# Mutating an antibody Fv against a Bacillus nucleotidyltransferase domain

The target was a nucleotidyltransferase domain-containing protein from the Bacillus cereus group.

Target sequence: MNEKAQKELHTLVKQITNTNQEVVKVILFGSYAYGSPNEDSDFDLCVLVNDTVENVREIRKQIHLSVYEIMETPIDLMVYQVSKFKARASNVVTLEYKIDKEGVVLHGEQ

Starting Fv, numbered sequentially along each chain (H: marks heavy-chain residues and L: light-chain residues, while target residues have no prefix): VH: EVQLVESGGGLIQPGGSLRLSCAASGLTISKNFMHWVRQAPGKGLEWVSVLRSGTVIRYADSVKGRFTISRNNSKNTLYLQMNSLRAEDTAIYYCARLGVQGNGSWGQGTLVTVSS VL: DIQMTQSPSSVSASVGDRVTITCRASQGTYDVFAWYQQKPGKAPQLLIYAVDSLQSGVPPRFSGSGSGTDFTLTITSLQPEDFASYYCQQHDKRRRVTFGGGTKVEIK

Predicted structure:
């Protein structure tokens, strides 16, 4: 991943976590984490939020709004309560399993 | 206070070229997603183009290949180079920041008329 | 590209009426969605951003709602200053923008 993408990603994650206090963890997956990104590649972000969050769709909207005016690379955003992500990631055939095992943690505990 | 002031509109024949300018104050063009939006007489709004950086430049299909958005950071000015103009390009052209957090700003527009 | 279908194209109404304007996207949107008001000879003015958030200075008789592909602007008690044209707008994640075709709200 080039320096421009790393700097942009750091800025985006900092904005997400500073403006959305429900966020516990941010994990990069997809081509920027373990593939070969090109100029059309999105940042694939998995965002884990406190289980106390009832409306995941609303939190996803708030995250998009918090970064929309500063992002240049588009973001594909997946948002889960921590417990729901862990349940899905316990099954080895899921995308969540791969994210949990191979994703790059950008914010929060391993 | 944000101000966006467009200029460079006028009457031009089909096939001609014009360059529109948008001078900005109260915002920094290079730190914002800046747009051109046009409105033909008696018609609705049509998005034309956006510029943020060398990797974030987009055009409506109707103008792609004919129009080029650019900026001069030291003059804090946005441009729209319009080539191969057609009658359907006749419109008021607005420079805008299409904000998503209540920070949107529009200029007054500049009229471009493409007619024989 | 996302196509935006706005309806109705015009409505005749009286002061005090409830007016409802809808926009439908051809595919799911990024929820970066706005409504604009435009009076003759003027630039558009932002009414609603982020689907349902009122712009500063916009009276509470205006409201926005919707998600995914279907969005609504409602004026609950039409006032004389509300006779104008209204446009929906969406941004996609690639920063392309689409406006709806517009709705002209006219005095009956």
């Amino acid at each position: 991943m080039n320096e421009k993408a790393q700097k942009e990603l750091h800025t985006l994650v900092k904005q997400i976590t500073n403006t959305n206090q429900e966020v516990v963890k941010v994990i990069l997956f997809g081509s920027y984490a373990y593939g070969s990104p090109n100029e059309d590649s999105d940042f694939d972000l998995c965002v884990l939020v406190n289980d106390t969050v009832e409306n995941v769709r609303e939190i996803r909207k708030q995250i998009h709004l918090s970064v929309y005016e500063i992002m240049e690379t588009p973001i594909d955003l997946m948002v889960y309560q921590v417990s729901k992500f862990k349940a899905r990631a316990s099954n080895v055939v899921t995308l969540e399993y791969k994210i949990d095992k191979e994703g790059v943690v950008l914010h929060g505990e391993q | 206070e944000v101000q966006l002031v467009e200029s460079g509109g006028g009457l031009i024949q089909p096939g001609g070229s014009l360059r529109l300018s948008c001078a900005a104050s109260g915002l920094t063009i290079s730190k914002n997603f800046m747009h051109w939006v046009r409105q033909a007489p008696g018609k609705g709004l049509e998005w034309v183009s956006v510029l943020r950086s060398g990797t974030v430049i987009r055009y409506a299909d109707s103008v792609k290949g004919r129009f080029t958005i650019s900026r001069n950071n030291s003059k804090n000015t946005l441009y729209l180079q319009m080539n191969s103009l057609r009658a359907e390009d006749t419109a008021i052209y607005y420079c805008a920041r299409l904000g998503v957090q209540g920070n949107g700003s529009w200029g007054q527009g500049t009229l471009v008329t493409v007619s024989s | 590209d996302i196509q935006m279908t706005q309806s109705p194209s015009s409505v005749s109404a009286s002061v005090g009426d409830r007016v409802t304007i809808t926009c439908r996207a051809s595919q799911g949107t990024y929820d970066v969605f706005a409504w604009y008001q435009q009076k003759p000879g003027k630039a558009p003015q932002l009414l609603i951003y982020a689907v349902d958030s009122l712009q500063s200075g916009v009276p509470p008789r205006f409201s926005g709602s919707g998600s995914g592909t279907d969005f609504t602007l409602t004026i609950t008690s039409l006032q004389p200053e509300d006779f104008a044209s209204y446009y929906c707008q969406q941004h996609d994640k690639r920063r392309r923008v689409t406006f709806g075709g517009g709705t002209k709200v006219e005095i009956k």

All structures and binding outcomes described here were computed, not measured.

## 1. L:D52→Y

The CDR-L2 mutation L:D52→Y was predicted to be neutral, so the starting design remained the running best. The aspartate had formed a salt bridge with target K61, whereas the tyrosine hydrogen-bonded to E58. Nearby, L:Y30 exchanged its contacts with Y68 and M71 for ones with R60 and the L77 backbone, and L:A50 lost touch with L65. The gains and losses appeared to cancel.

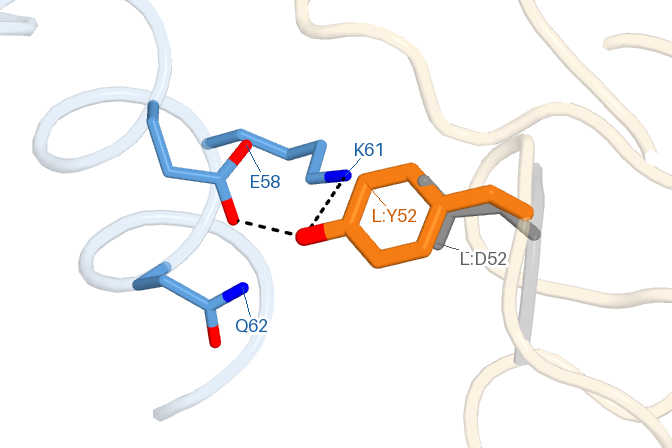
L:D52→Y beside target E58, K61 and Q62, with the old side chain in gray, the new one in orange and target residues in blue. The close-ups each come from a single predicted structure, whose polar contacts are dashed; some don't hold up in repeat predictions, and the text doesn't count them.

## 2. L:Y30→S

In CDR-L1, L:Y30→S performed about as well as the running best in silico and was not kept. The tyrosine had rested against target H64, Y68 and M71 and hydrogen-bonded to the I75 backbone, while the small serine made no consistent contact. Despite its reach, the ring apparently contributed little overall.

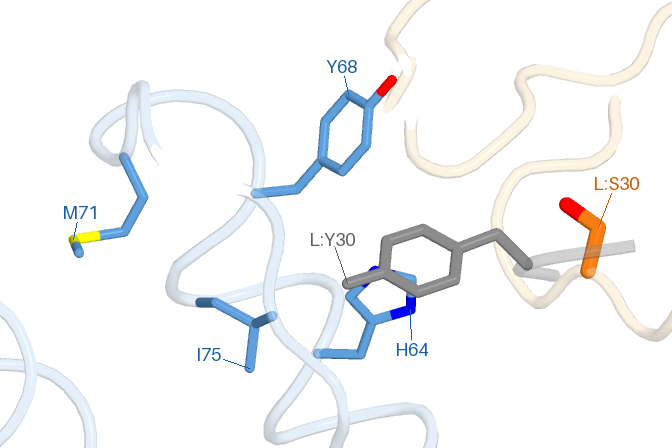
L:Y30→S with target H64, Y68, M71 and I75.

## 3. L-chain unchanged, H:F33→Q

H:F33→Q, in CDR-H1, brought neither a predicted gain nor a loss, and the phenylalanine stayed. Its ring had lain against target E69. The glutamine instead touched and hydrogen-bonded to Y68, seemingly an even exchange.

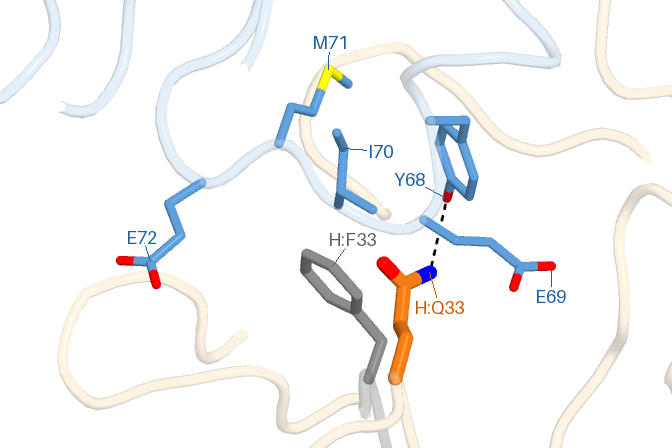
H:F33→Q with target Y68, E69, I70, M71 and E72.

## 4. H:G99→R

The CDR-H3 variant H:G99→R outperformed the starting design in silico and became the running best. Glycine, having no side chain, had only grazed target E69. Arginine lay along that glutamate and formed a salt bridge with it, and this pairing of opposite charges probably explained the gain. Elsewhere, the L:D92 backbone replaced L:H91 as a hydrogen-bond partner of Y68, and L:A50 lost its contact with L65.

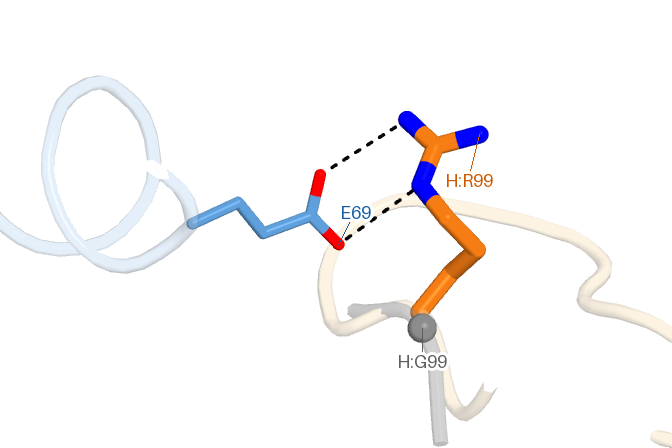
H:G99→R with target E69.

## 5. H:F33→K

H:F33→K was predicted to be deleterious and was discarded. Where the phenylalanine had simply leaned on target E69, the lysine formed a salt bridge with it, but H:R99 lost its own. H:S53 and H:V56 also let go of E72, and contacts regained by L:Y30 and L:A50 did not compensate. The two positive side chains may have competed for one carboxylate.

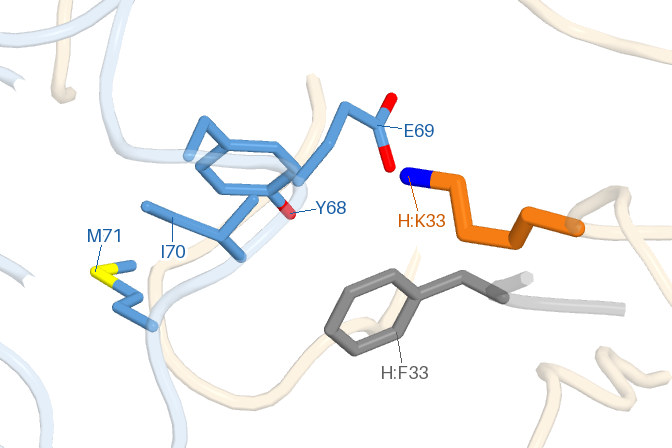
H:F33→K with target Y68, E69, I70 and M71.

## 6. L:Y30→S

Tried again, now alongside H:R99, L:Y30→S was predicted to be neutral and was set aside. In this background the tyrosine touched only target H64. The serine had no lasting partner, while L:A50 recovered its contact with L65. The ring again seemed dispensable.

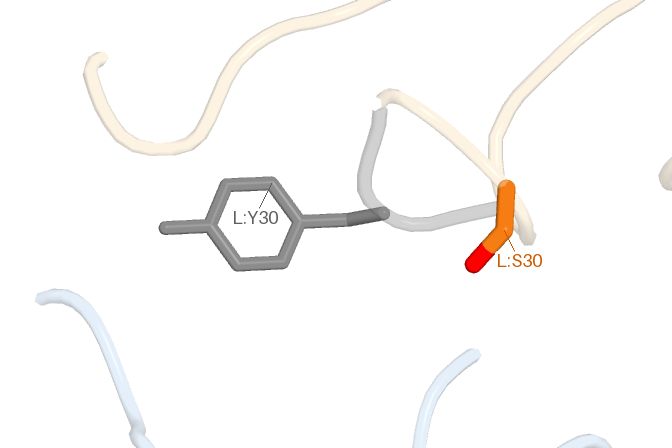
L:Y30→S with the old binder overlaid on the new pose, where no target residue is near enough to be drawn.

## 7. L:R95→T

The CDR-L3 variant L:R95→T matched the running best in silico without replacing it. The arginine had lain against target Y68 and hydrogen-bonded to its backbone. The shorter threonine scarcely reached Y68, and H:S53 and H:V56 lost their contacts with E72. That these losses cost so little suggested that arginine added little at this position.

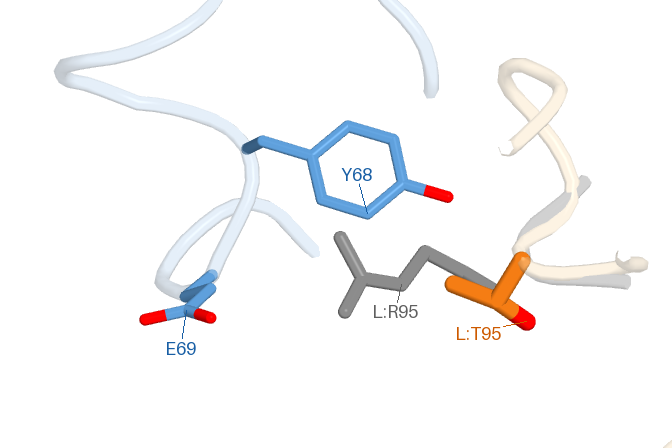
L:R95→T with target Y68 and E69.

## 8. L:Y30→L

L:Y30→L gave a predicted gain and was carried forward in the running best. The tyrosine had contacted only target H64, whereas the leucine settled against both H64 and Y68, and L:A50 again reached L65. Because serine had restored the same L:A50 contact without benefit, the likelier cause was the leucine itself. Its branched, nonpolar side chain may have fitted the two helical residues better than a rigid ring, while supplying surface that serine lacked.

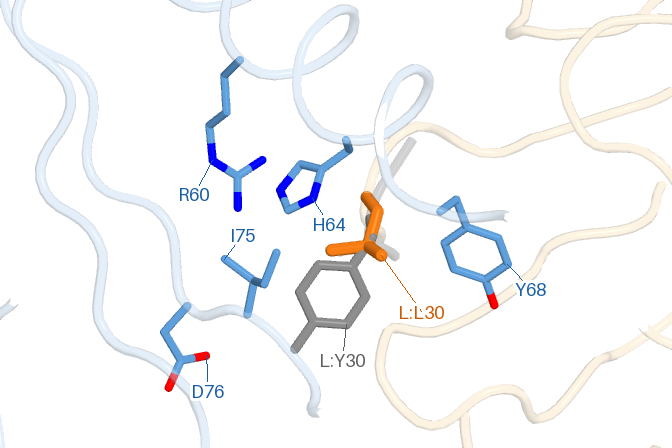
L:Y30→L with target R60, H64, Y68, I75 and D76.

## 9. H:Q101→E

No appreciable change was predicted for H:Q101→E in CDR-H3, so the glutamine was retained. It had both touched target L65 and hydrogen-bonded to its backbone. Glutamate, similar in shape but without the amide donor, kept only the packing, which suggested that the hydrogen bond was of minor importance.

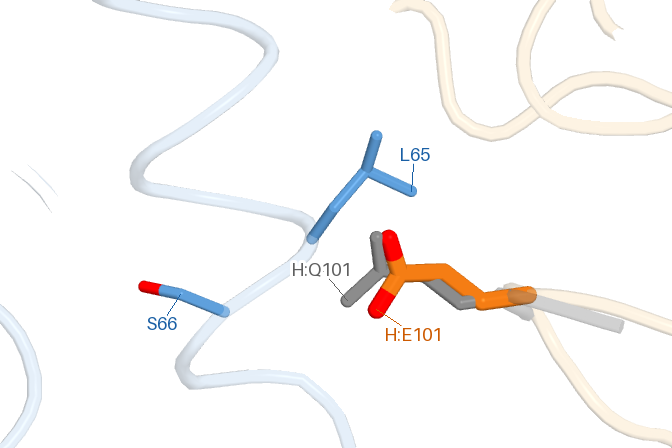
H:Q101→E with target L65 and S66.

## 10. L:D31→N

The CDR-L1 variant L:D31→N underperformed in silico and was dropped. The aspartate had touched target K61 and formed a salt bridge with R57, but the asparagine kept only the K61 contact. L:V32 also shifted from L65 to Y68, L:L30 lost Y68, and H:Q101 lost its hydrogen bond to the L65 backbone. Since the two side chains are nearly the same size, removing negative charge beside two basic residues was the probable cause.

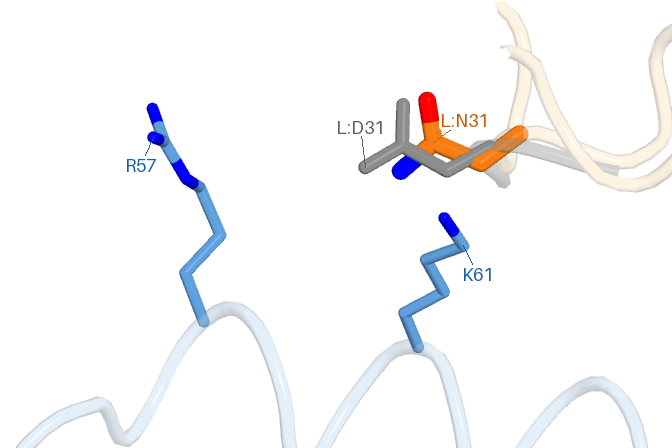
L:D31→N with target R57 and K61.

## 11. L:D92→G

L:D92→G, in CDR-L3, was predicted to be neutral and was not adopted. This position hydrogen-bonded to target Y68 through its own backbone, which glycine did just as aspartate had. The side chain therefore appeared unnecessary for the contact.

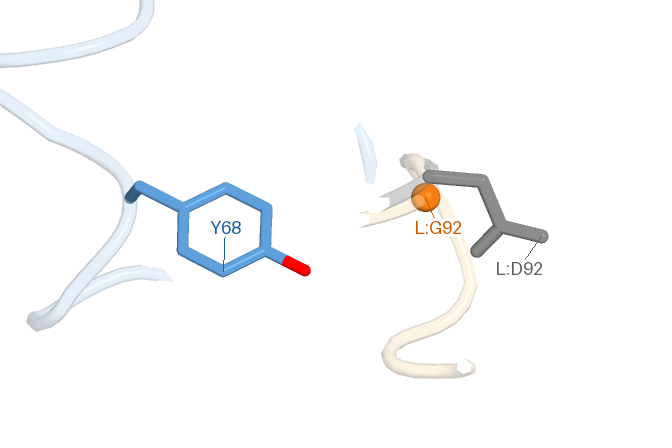
L:D92→G with target Y68.

## 12. H:S53→I

The CDR-H2 mutation H:S53→I made little difference in silico, leaving the running best unchanged. In this background the serine only brushed target E72, and the isoleucine found no regular partner. There was apparently little to lose, and the added nonpolar surface went unused.

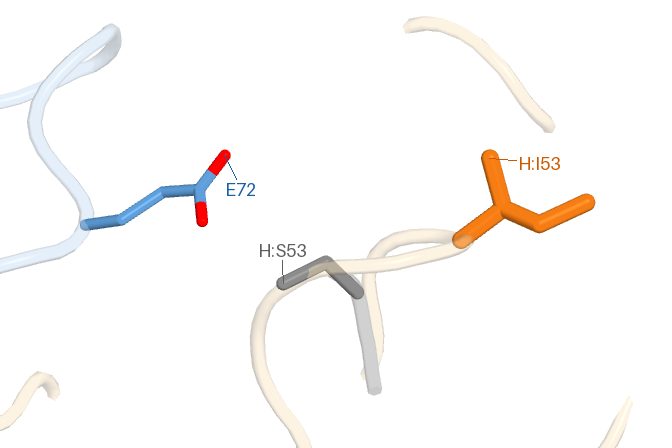
H:S53→I with target E72.

## 13. H:R99→Y

H:R99→Y produced a large predicted loss and was rejected. The arginine's packing and salt bridge with target E69 both vanished, and the tyrosine made only a glancing contact with L65. H:V100 lost L65 and Y68, and H:T55 lost its hydrogen bond to E72. New contacts from H:R52 to E72, and from L:V32 and L:H91 to Y68, did not make up for this. The bulky, uncharged ring probably both forfeited the charge pair and disturbed the seating of CDR-H3.

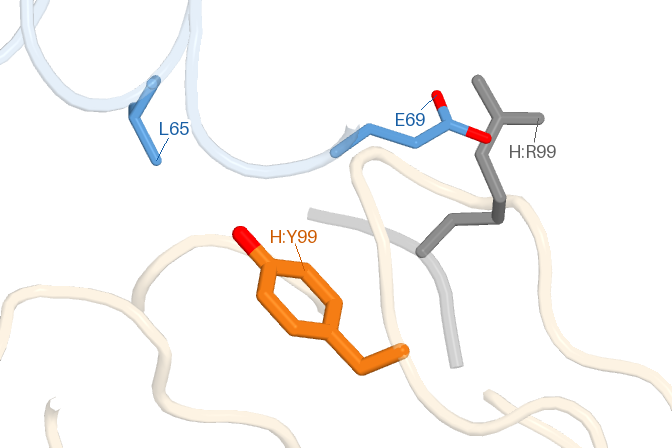
H:R99→Y with target L65 and E69.

## 14. L:R95→H

L:R95→H outperformed the running best by a wide margin in silico and took its place. The arginine had engaged only target Y68, through packing and a hydrogen bond to its backbone. The histidine nestled against both Y68 and M71, hydrogen-bonding to Y68 and to the M71 backbone. Its compact ring, able to donate and accept hydrogen bonds, seemed to suit this junction of helix and loop better than either the long arginine or the short threonine.

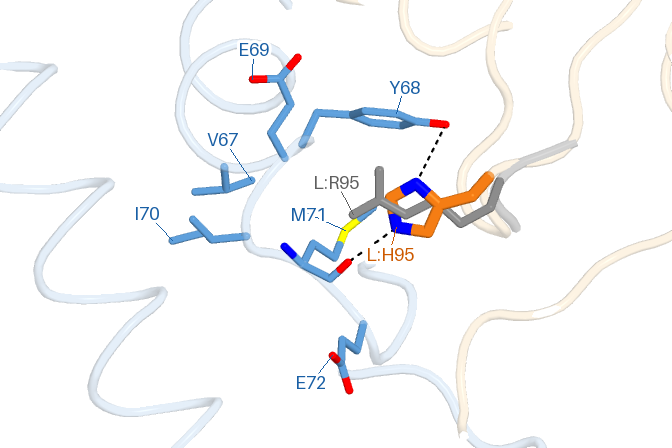
L:R95→H with target V67, Y68, E69, I70, M71 and E72.

## 15. L:A50→E

In CDR-L2, L:A50→E was predicted to be deleterious, and the alanine was kept. Both residues touched target L65 and hydrogen-bonded to K61 through their own backbone, so the contacts did not explain the loss. One possibility was the cost of placing a carboxylate against a leucine without gaining a salt bridge.

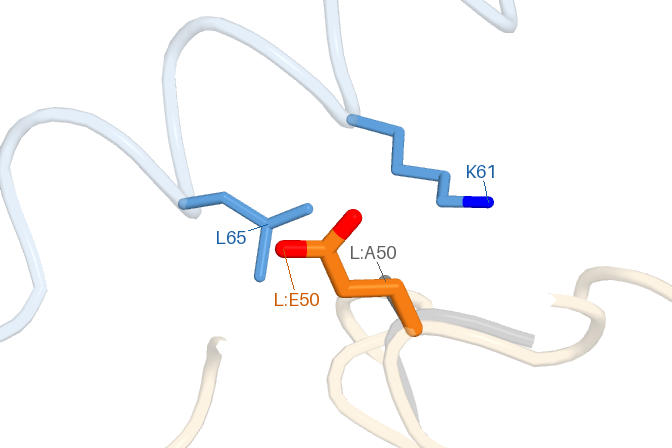
L:A50→E with target K61 and L65.

## The final design

The best design overall was H:G99→R/L:Y30→L/L:R95→H. It far outperformed the starting Fv in silico, and its interface was predicted with confidence.

Final sequence: VH: EVQLVESGGGLIQPGGSLRLSCAASGLTISKNFMHWVRQAPGKGLEWVSVLRSGTVIRYADSVKGRFTISRNNSKNTLYLQMNSLRAEDTAIYYCARLRVQGNGSWGQGTLVTVSS VL: DIQMTQSPSSVSASVGDRVTITCRASQGTLDVFAWYQQKPGKAPQLLIYAVDSLQSGVPPRFSGSGSGTDFTLTITSLQPEDFASYYCQQHDKRHRVTFGGGTKVEIK

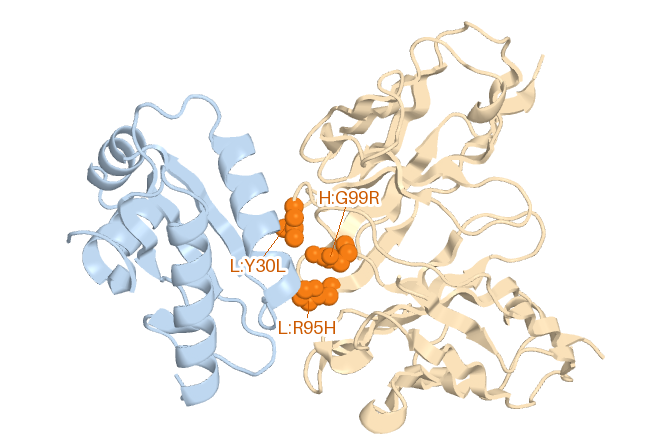
The whole final complex, with the target in pale blue, the binder in pale orange and the side chains that differ from the start as orange spheres.

## What the predictions favored

The modelled interface centered on the target helix bearing K61, H64, L65, Y68 and E69, and on the loop after it. The predictions favored a positive side chain, arginine, at H:99 to pair with E69. They also favored a branched nonpolar leucine at L:30 against H64 and Y68, and a hydrogen-bonding histidine ring at L:95 against Y68 and M71. An acidic residue was preferred at L:31, near R57 and K61, although its salt bridge was not seen in the final model. A small alanine was preferred to glutamate at L:50.

H:V100 covered L65, Y68 and E69, while L:K93 and L:R94 paired with the acidic patch formed by D42 and D76, but these positions were never varied. H:53, H:101, L:52 and L:92 each tolerated the substitution tried.

The changes to avoid, according to the predictions, were a bulky uncharged ring at H:99, a second positive charge aimed at E69 from H:33, removal of the charge at L:31, and glutamate at L:50.